# Fitting a helical minibinder to an acidic face of a Nudix domain

A protein surface crowded with carboxylates is awkward to bind, because each one is well hydrated and burying it costs energy that a partner must repay. This site, on a Nudix hydrolase domain-containing protein from the Parcubacteria group, posed that problem across both helix and loops.

Target sequence: MTEHKKSSAVVIFNDRGELALQLRAVHDDSFPSHWDFAAGGGIDEGEEEKQSAEREVHEELGVEVDAQFITRKHYTYQAWKPGVTRETDLWIYKVQHNGPFAPDLGEVEKIQFFGPEEIKKMMESGTKFHPEFVLTWNDGIVAKALE

Starting 94-residue minibinder: NDDDDNSLESKRLKRIQKKDIAIIKKRIEEIKEKNKKAGLPEIKKIIAKLKANLKKLIAAFKKKDPAKAKEIAVEAFKDIKKAYLMLMEWAESQ

The predicted pose of the binder on its target:
């Protein structure tokens, strides 16, 4: 079974080149307790992709931002629900912000800044990340956005 | 004050509170369903507390009291987390 989604994802950097990552809530029915982009979600019907990215940052993290478009990717991965394949059109945005954030505890367990080498070490040690983040990371998109 | 209700932060808090109410309703039903097999008495107590806090959250939302609504929602999500962790631990012990 294949599910199709259109989503926005936001990479947030501080002025030290660290990424803000969110930890998904333990009660999430999709990839609970996985690290993920700082913000993101489904694009609403009739909503522009940039508007979606900025809305998700505001709703999930409590800050107003001007998101910079990086790229659009089509990703396929196994959904959290067994036997379901997900195909996502993902619009990826960059935001510069130092925090602090006011995370929405209904969806976000916490948000934390990590250096890129720290993230690489976390992935190598088996720390769980949402597959869309892993795919984006492995495509070199985060590294390019830091330049 | 009606002008305060239309501020960007006020609009954000209203969206969050509506979302919180919907999520808590859904999580109560999911916890109830998961506990049918486990039958844990502490989970029954958590469900009762969640239902009471959902009622208070809706009341605080209708009264436009965002500080109270936030306080109630935080407590509810802590209880939801506790219930999920207890049910996961029970399932792993089977």
């Amino acid at each position: 079974m294949t599910e199709h989604k259109k989503s926005s994802a936001v990479v947030i950097f501080n002025d030290r080149g660290e990424l803000a990552l969110q930890l998904r809530a333990v009660h999430d029915d999709s990839f609970p307790s996985h690290w993920d982009f700082a913000a993101g979600g489904g694009i609403d019907e009739g909503e522009e992709e940039k508007q979606s990215a900025e809305r998700e940052v505001h709703e999930e993290l409590g800050v107003e931002v001007d998101a910079q478009f990086i790229t659009r990717k089509h990703y396929t991965y196994q959904a959290w629900k067994p036997g379901v394949t997900r195909e996502t059109d993902l619009w990826i945005y960059k935001v510069q912000h130092n925090g602090p954030f006011a995370p929405d505890l209904g969806e976000v367990e916490k948000i934390q800044f990590f250096g890129p080498e720290e993230i690489k070490k976390m992935m190598e040690s088996g720390t769980k990340f949402h597959p869309e983040f892993v795919l984006t990371w492995n495509d070199g998109i985060v590294a390019k956005a830091l330049e | 004050n009606d002008d305060d209700d239309n501020s960007l932060e006020s609009k954000r808090l209203k969206r969050i509170q509506k979302k919180d109410i919907a999520i808590i309703k859904k999580r109560i039903e999911e916890i109830k369903e998961k506990n049918k097999k486990a039958g844990l008495p502490e989970i029954k107590k958590i469900i009762a507390k969640l239902k009471a806090n959902l009622k208070k959250l809706i009341a605080a939302f209708k009264k436009k009291d965002p500080a109270k609504a936030k306080e109630i929602a935080v407590e509810a999500f802590k209880d939801i987390k506790k219930a999920y962790l207890m049910l996961m631990e029970w399932a792993e012990s089977q």

Every structure here was computed, and every verdict on binding is a prediction drawn from a modeled interface, not a measurement. Each mutant was compared with the parent sequence, meaning the best design up to that point.

## Around the target's Asp104

The first swap was I16Q, in binder helix 1. Ile16 had no contacts to assign, since the starting design could not be placed reliably. Assessed for binding, the mutant was predicted to hold the target far more strongly, and it became the parent sequence. Gln16 hydrogen-bonded to the target's Asp104, probably giving that carboxylate a donor that isoleucine could not supply.

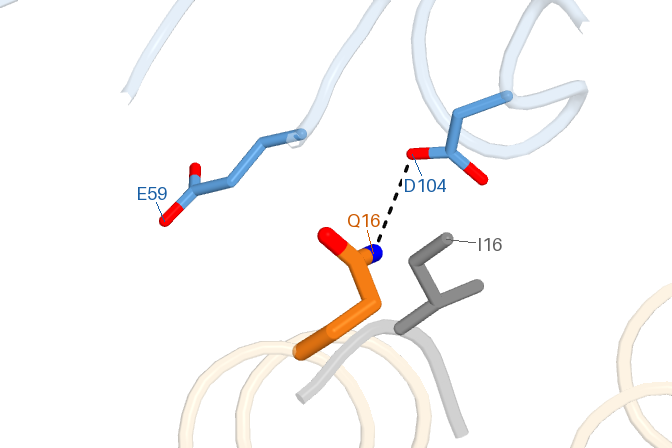
I16Q near the target's Glu59 and Asp104, with the old side chain gray, the new one orange and target residues blue. In every panel, a dashed line is a polar contact in that particular model; the discussion ignores those that don't recur across predictions.

K70Q changed a helix 3 lysine that had no consistent contact with the target. This mutant was a far weaker predicted binder than the parent sequence. Gln70 found no partner either, and the binder's Arg15 lost its contact with the target's Arg55. Nothing at position 70 itself explained the drop.

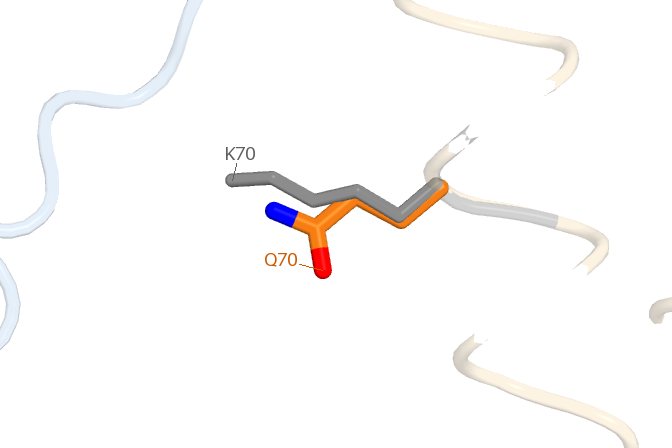
K70Q, with the old binder laid onto the new pose and no target residue close enough to draw.

Q16L replaced the glutamine bonded to the target's Asp104. Here predicted binding got much worse. Leu16 leaned against the target's Glu59, while the binder's Lys78 came away from the target's Leu105. Since isoleucine and leucine both fared poorly, this position apparently needed a polar group.

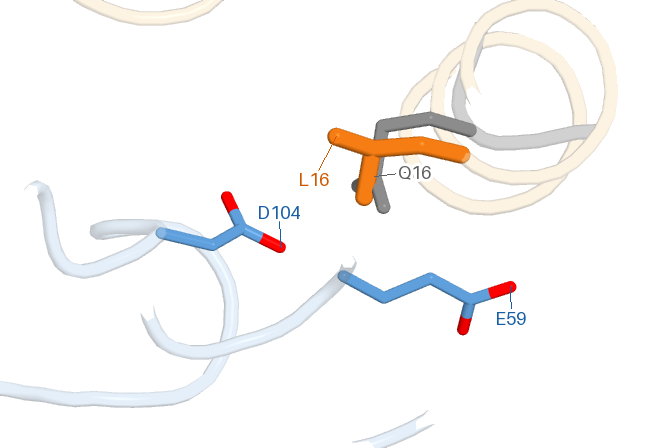
Q16L beside the target's Glu59 and Asp104.

## The Val26–His27 loop and the acidic helix

M88L altered a helix 3 methionine resting against the target's Val26. In the model, the mutant bound about as strongly as the parent sequence, which was retained. Leu88 only grazed the valine, suggesting that this contact contributed little.

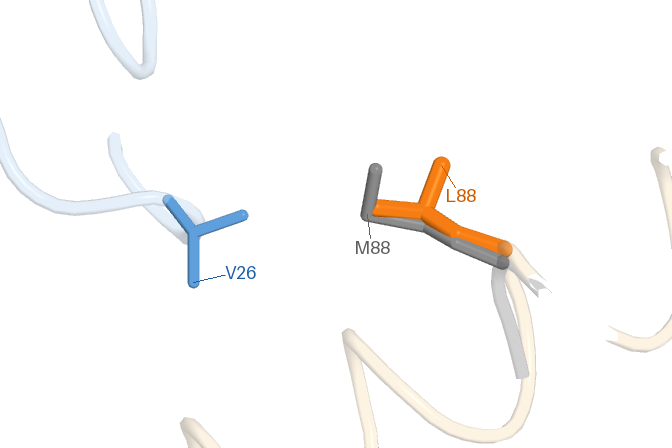
M88L next to the target's Val26.

K19L/Y84K changed two helices at once. Lys19 had formed salt bridges with the target's Glu59 and Glu107, and Tyr84 had lain against the target's His27. The double mutant was computed to be a far weaker binder, and it could no longer be placed reliably. Losing either the charge pairing or the aromatic contact might have been responsible.

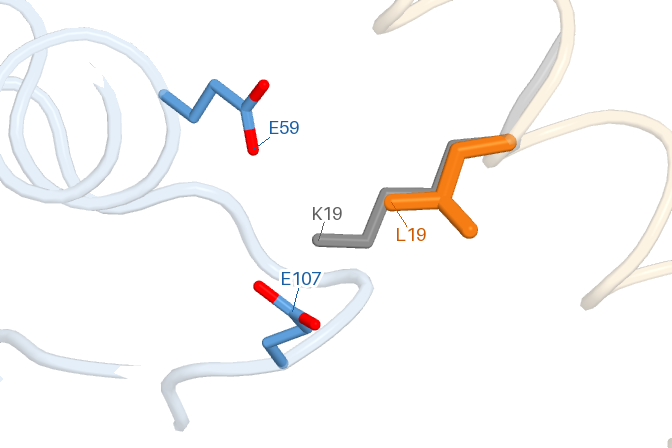
K19L near the target's Glu59 and Glu107, with the mutant laid onto the earlier design's pose.

E9M/R27K paired two swaps in helix 1. Glu9 had sat near the like-charged Glu64 of the target, while Arg27 had lain against the target's His27, hydrogen-bonding to its backbone and side chain. Predicted binding improved, and both swaps were carried forward. Met9 had no consistent partner. Lys27 kept the packing and backbone bond and added a salt bridge to the target's Asp29, although Lys19 stopped packing against Glu107. Relieved repulsion, the new ion pair or both could have helped.

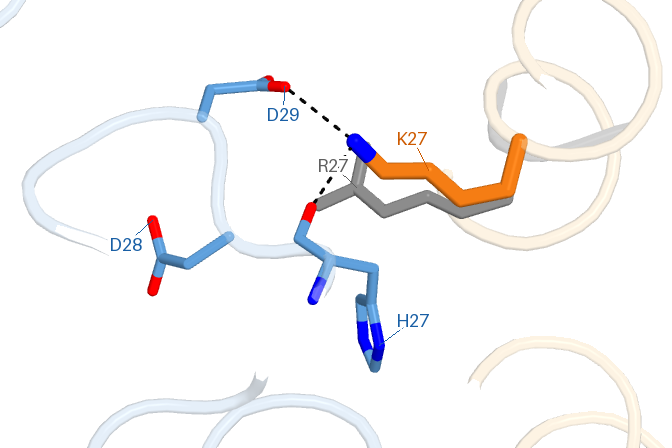
R27K beside the target's His27, Asp28 and Asp29.

K70Q was tried on this new parent sequence, in which Lys70 formed a salt bridge with the target's Asp104. The mutant was expected to bind far less strongly. Gln70 made no lasting contact. The broken bridge may have mattered, but could not account for the earlier drop, when there was none to break.

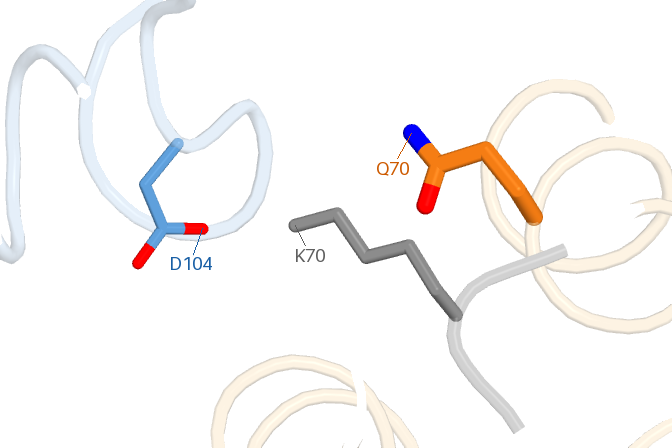
K70Q near the target's Asp104.

R12Y replaced a helix 1 arginine that touched the target's His58 and paired with its Glu64. The mutant was little different in predicted binding and was not kept. Tyr12 lay against the target's Arg55 and His58, and the binder's Met9, Arg15 and Gln16 gained contacts, while Lys70 lost its bridge. The added packing perhaps offset the lost ion pairs.

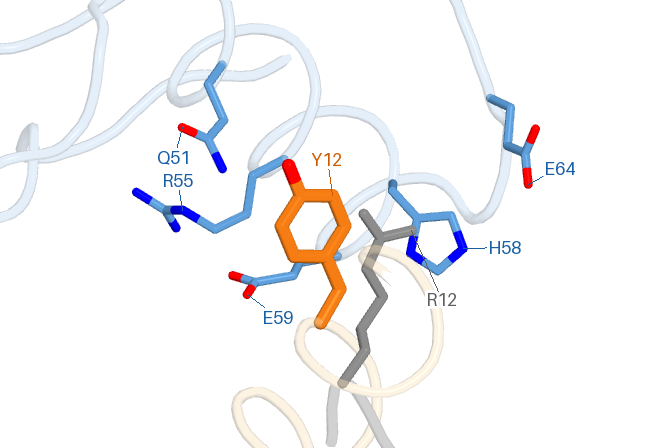
R12Y among the target's Gln51, Arg55, His58, Glu59 and Glu64.

I80F changed a helix 3 isoleucine nestled against the target's His27. With this swap, modeled binding got far worse, and no dependable pose emerged. The larger, rigid ring probably did not fit the space that isoleucine had filled.

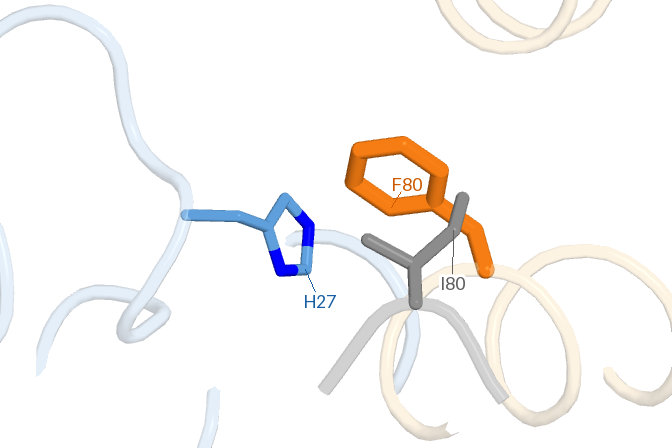
I80F at the target's His27.

## The Asp104 loop and Glu59

D20N altered a helix 1 aspartate lying close to another carboxylate, the target's Asp104. The mutant was predicted to bind more strongly and became the parent sequence. Asn20 hydrogen-bonded to Asp104, so an amide of nearly the same shape had apparently turned repulsion into attraction. The binder's Arg15 also settled against the target's Glu59, and Gln16 bonded to that residue's backbone, while Lys70 gave up its bridge to Asp104.

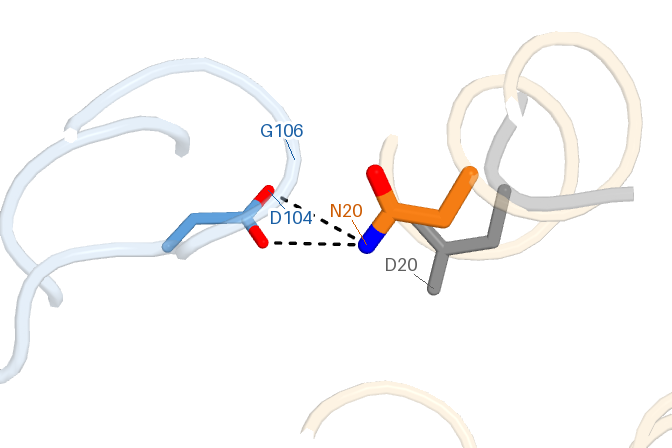
D20N beside the target's Asp104 and Gly106.

K70Q came up again, with Lys70 now just brushing the target's Ala102. The mutant was a weaker predicted binder than the parent sequence. Gln70 skimmed the target's Leu105. The binder's Arg12 traded the target's Arg55 and Glu64 for Gly62 and nearby backbone bonds, and Met9 also left Glu64. A longer-range attraction between lysine and this acidic face would fit the results on every background, though the contacts did not establish it.

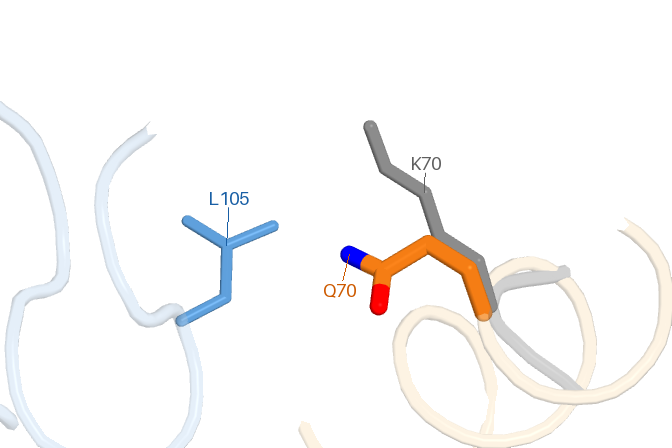
K70Q near the target's Leu105, with the old binder laid onto the new pose.

R15Q replaced a helix 1 arginine that bridged the target's Asp44 and Glu59 and lay against Arg55 despite their shared charge. Predicted binding fell steeply. Gln15 held no consistent contact, and Asn20 lost its bond to the target's Asp104. The salt bridges had evidently outweighed the nearby repulsion and may have steadied the helix on the target.

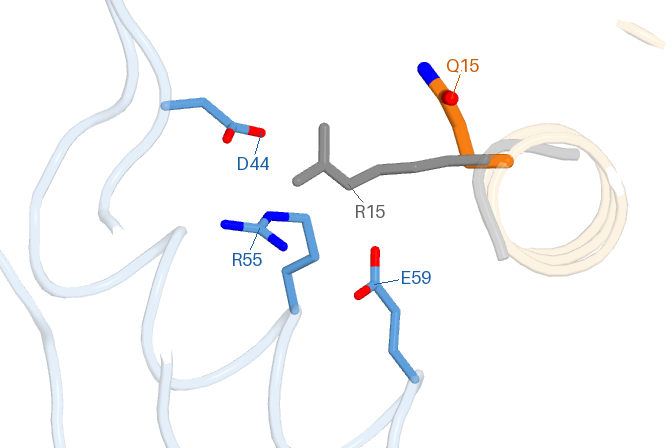
R15Q among the target's Asp44, Arg55 and Glu59.

## Around the target's His27 and Asp29

K27R restored the binder's original arginine where lysine had engaged the target's His27 and Asp29. This mutant was computed to bind less strongly than the parent sequence. Arg27 regained the extra hydrogen bond to His27 but missed Asp29, while Arg12 left the target's Arg55 and Gln16 lost its bond to Asp104. Lysine seemed better placed for the ion pair, and so had probably contributed to the E9M/R27K gain.

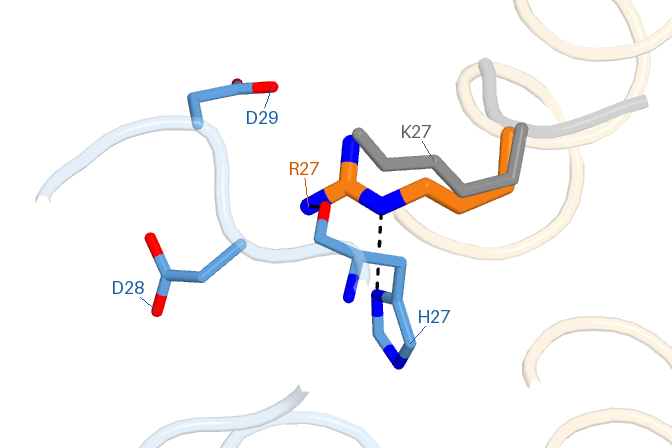
K27R beside the target's His27, Asp28 and Asp29.

K27L put leucine in place of that same lysine, with its backbone hydrogen bond and salt bridge. The mutant was a far weaker binder in the model. Leu27 kept only the packing against the target's His27. The binder's Arg15 stopped packing against Glu59 and Asn20 lost Asp104, and moving Glu30 away from the target's Asp29 did not compensate. The order of lysine, arginine, then leucine suggested that both polar interactions counted.

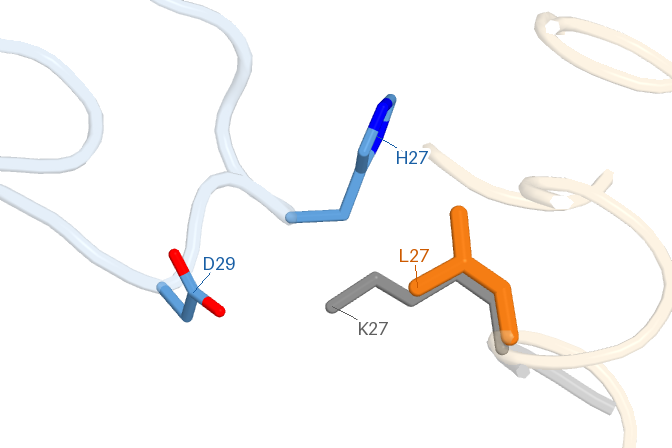
K27L near the target's His27 and Asp29.

I23L/A76I changed Ile23 in helix 1, which lightly touched the target's His27, Gly106 and Glu107, and Ala76 in helix 3, which had no regular partner. For this pair, predicted binding got worse. Leu23 rested on Gly106 and Ile76 stayed out of contact, while the binder's Arg15, Asn20 and Lys78 each lost an interaction. The reshaped side chains may have shifted the helices, but neither swap could be blamed alone.

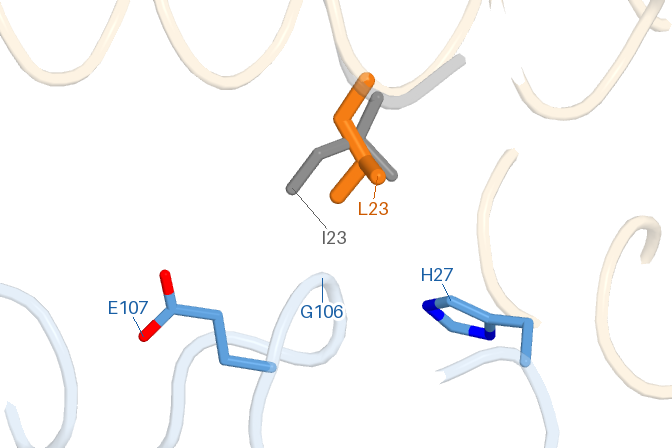
I23L among the target's His27, Gly106 and Glu107.

## What this surface asks of a binder

The best design carried E9M/I16Q/D20N/R27K. It had a confidently modeled interface and was predicted to bind far more strongly than the starting design.

Its sequence: NDDDDNSLMSKRLKRQQKKNIAIIKKKIEEIKEKNKKAGLPEIKKIIAKLKANLKKLIAAFKKKDPAKAKEIAVEAFKDIKKAYLMLMEWAESQ

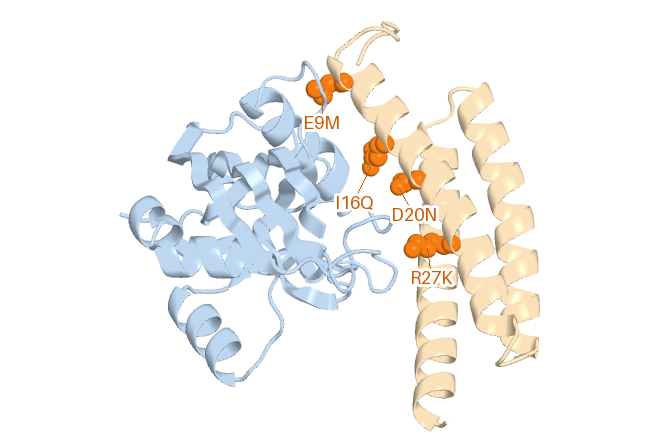
The whole final complex, with the target pale blue, the binder pale orange and side chains that differ from the start as orange spheres.

The predictions favored cations and amides along binder helix 1. Arg15 paired with the target's Asp44 and Glu59, Gln16 and Asn20 both bonded to Asp104, and Lys27 joined the His27 backbone to Asp29. Lys19 bridged the target's Glu59 and Glu107, though it was never changed alone.

Helix 3 supplied much of the packing, with Ile80 and Tyr84 against the target's His27 and Phe77 and Lys78 against its Leu105, while Lys81 paired with Glu109. Lysine was preferred to glutamine at position 70 even without a firm contact. Position 12 tolerated tyrosine, and position 88 leucine.

The models argued against a carboxylate facing the target's Asp104, aliphatic side chains at binder positions 16 or 27, a bulky ring at 80, and removing the positive charge at 15 or 70.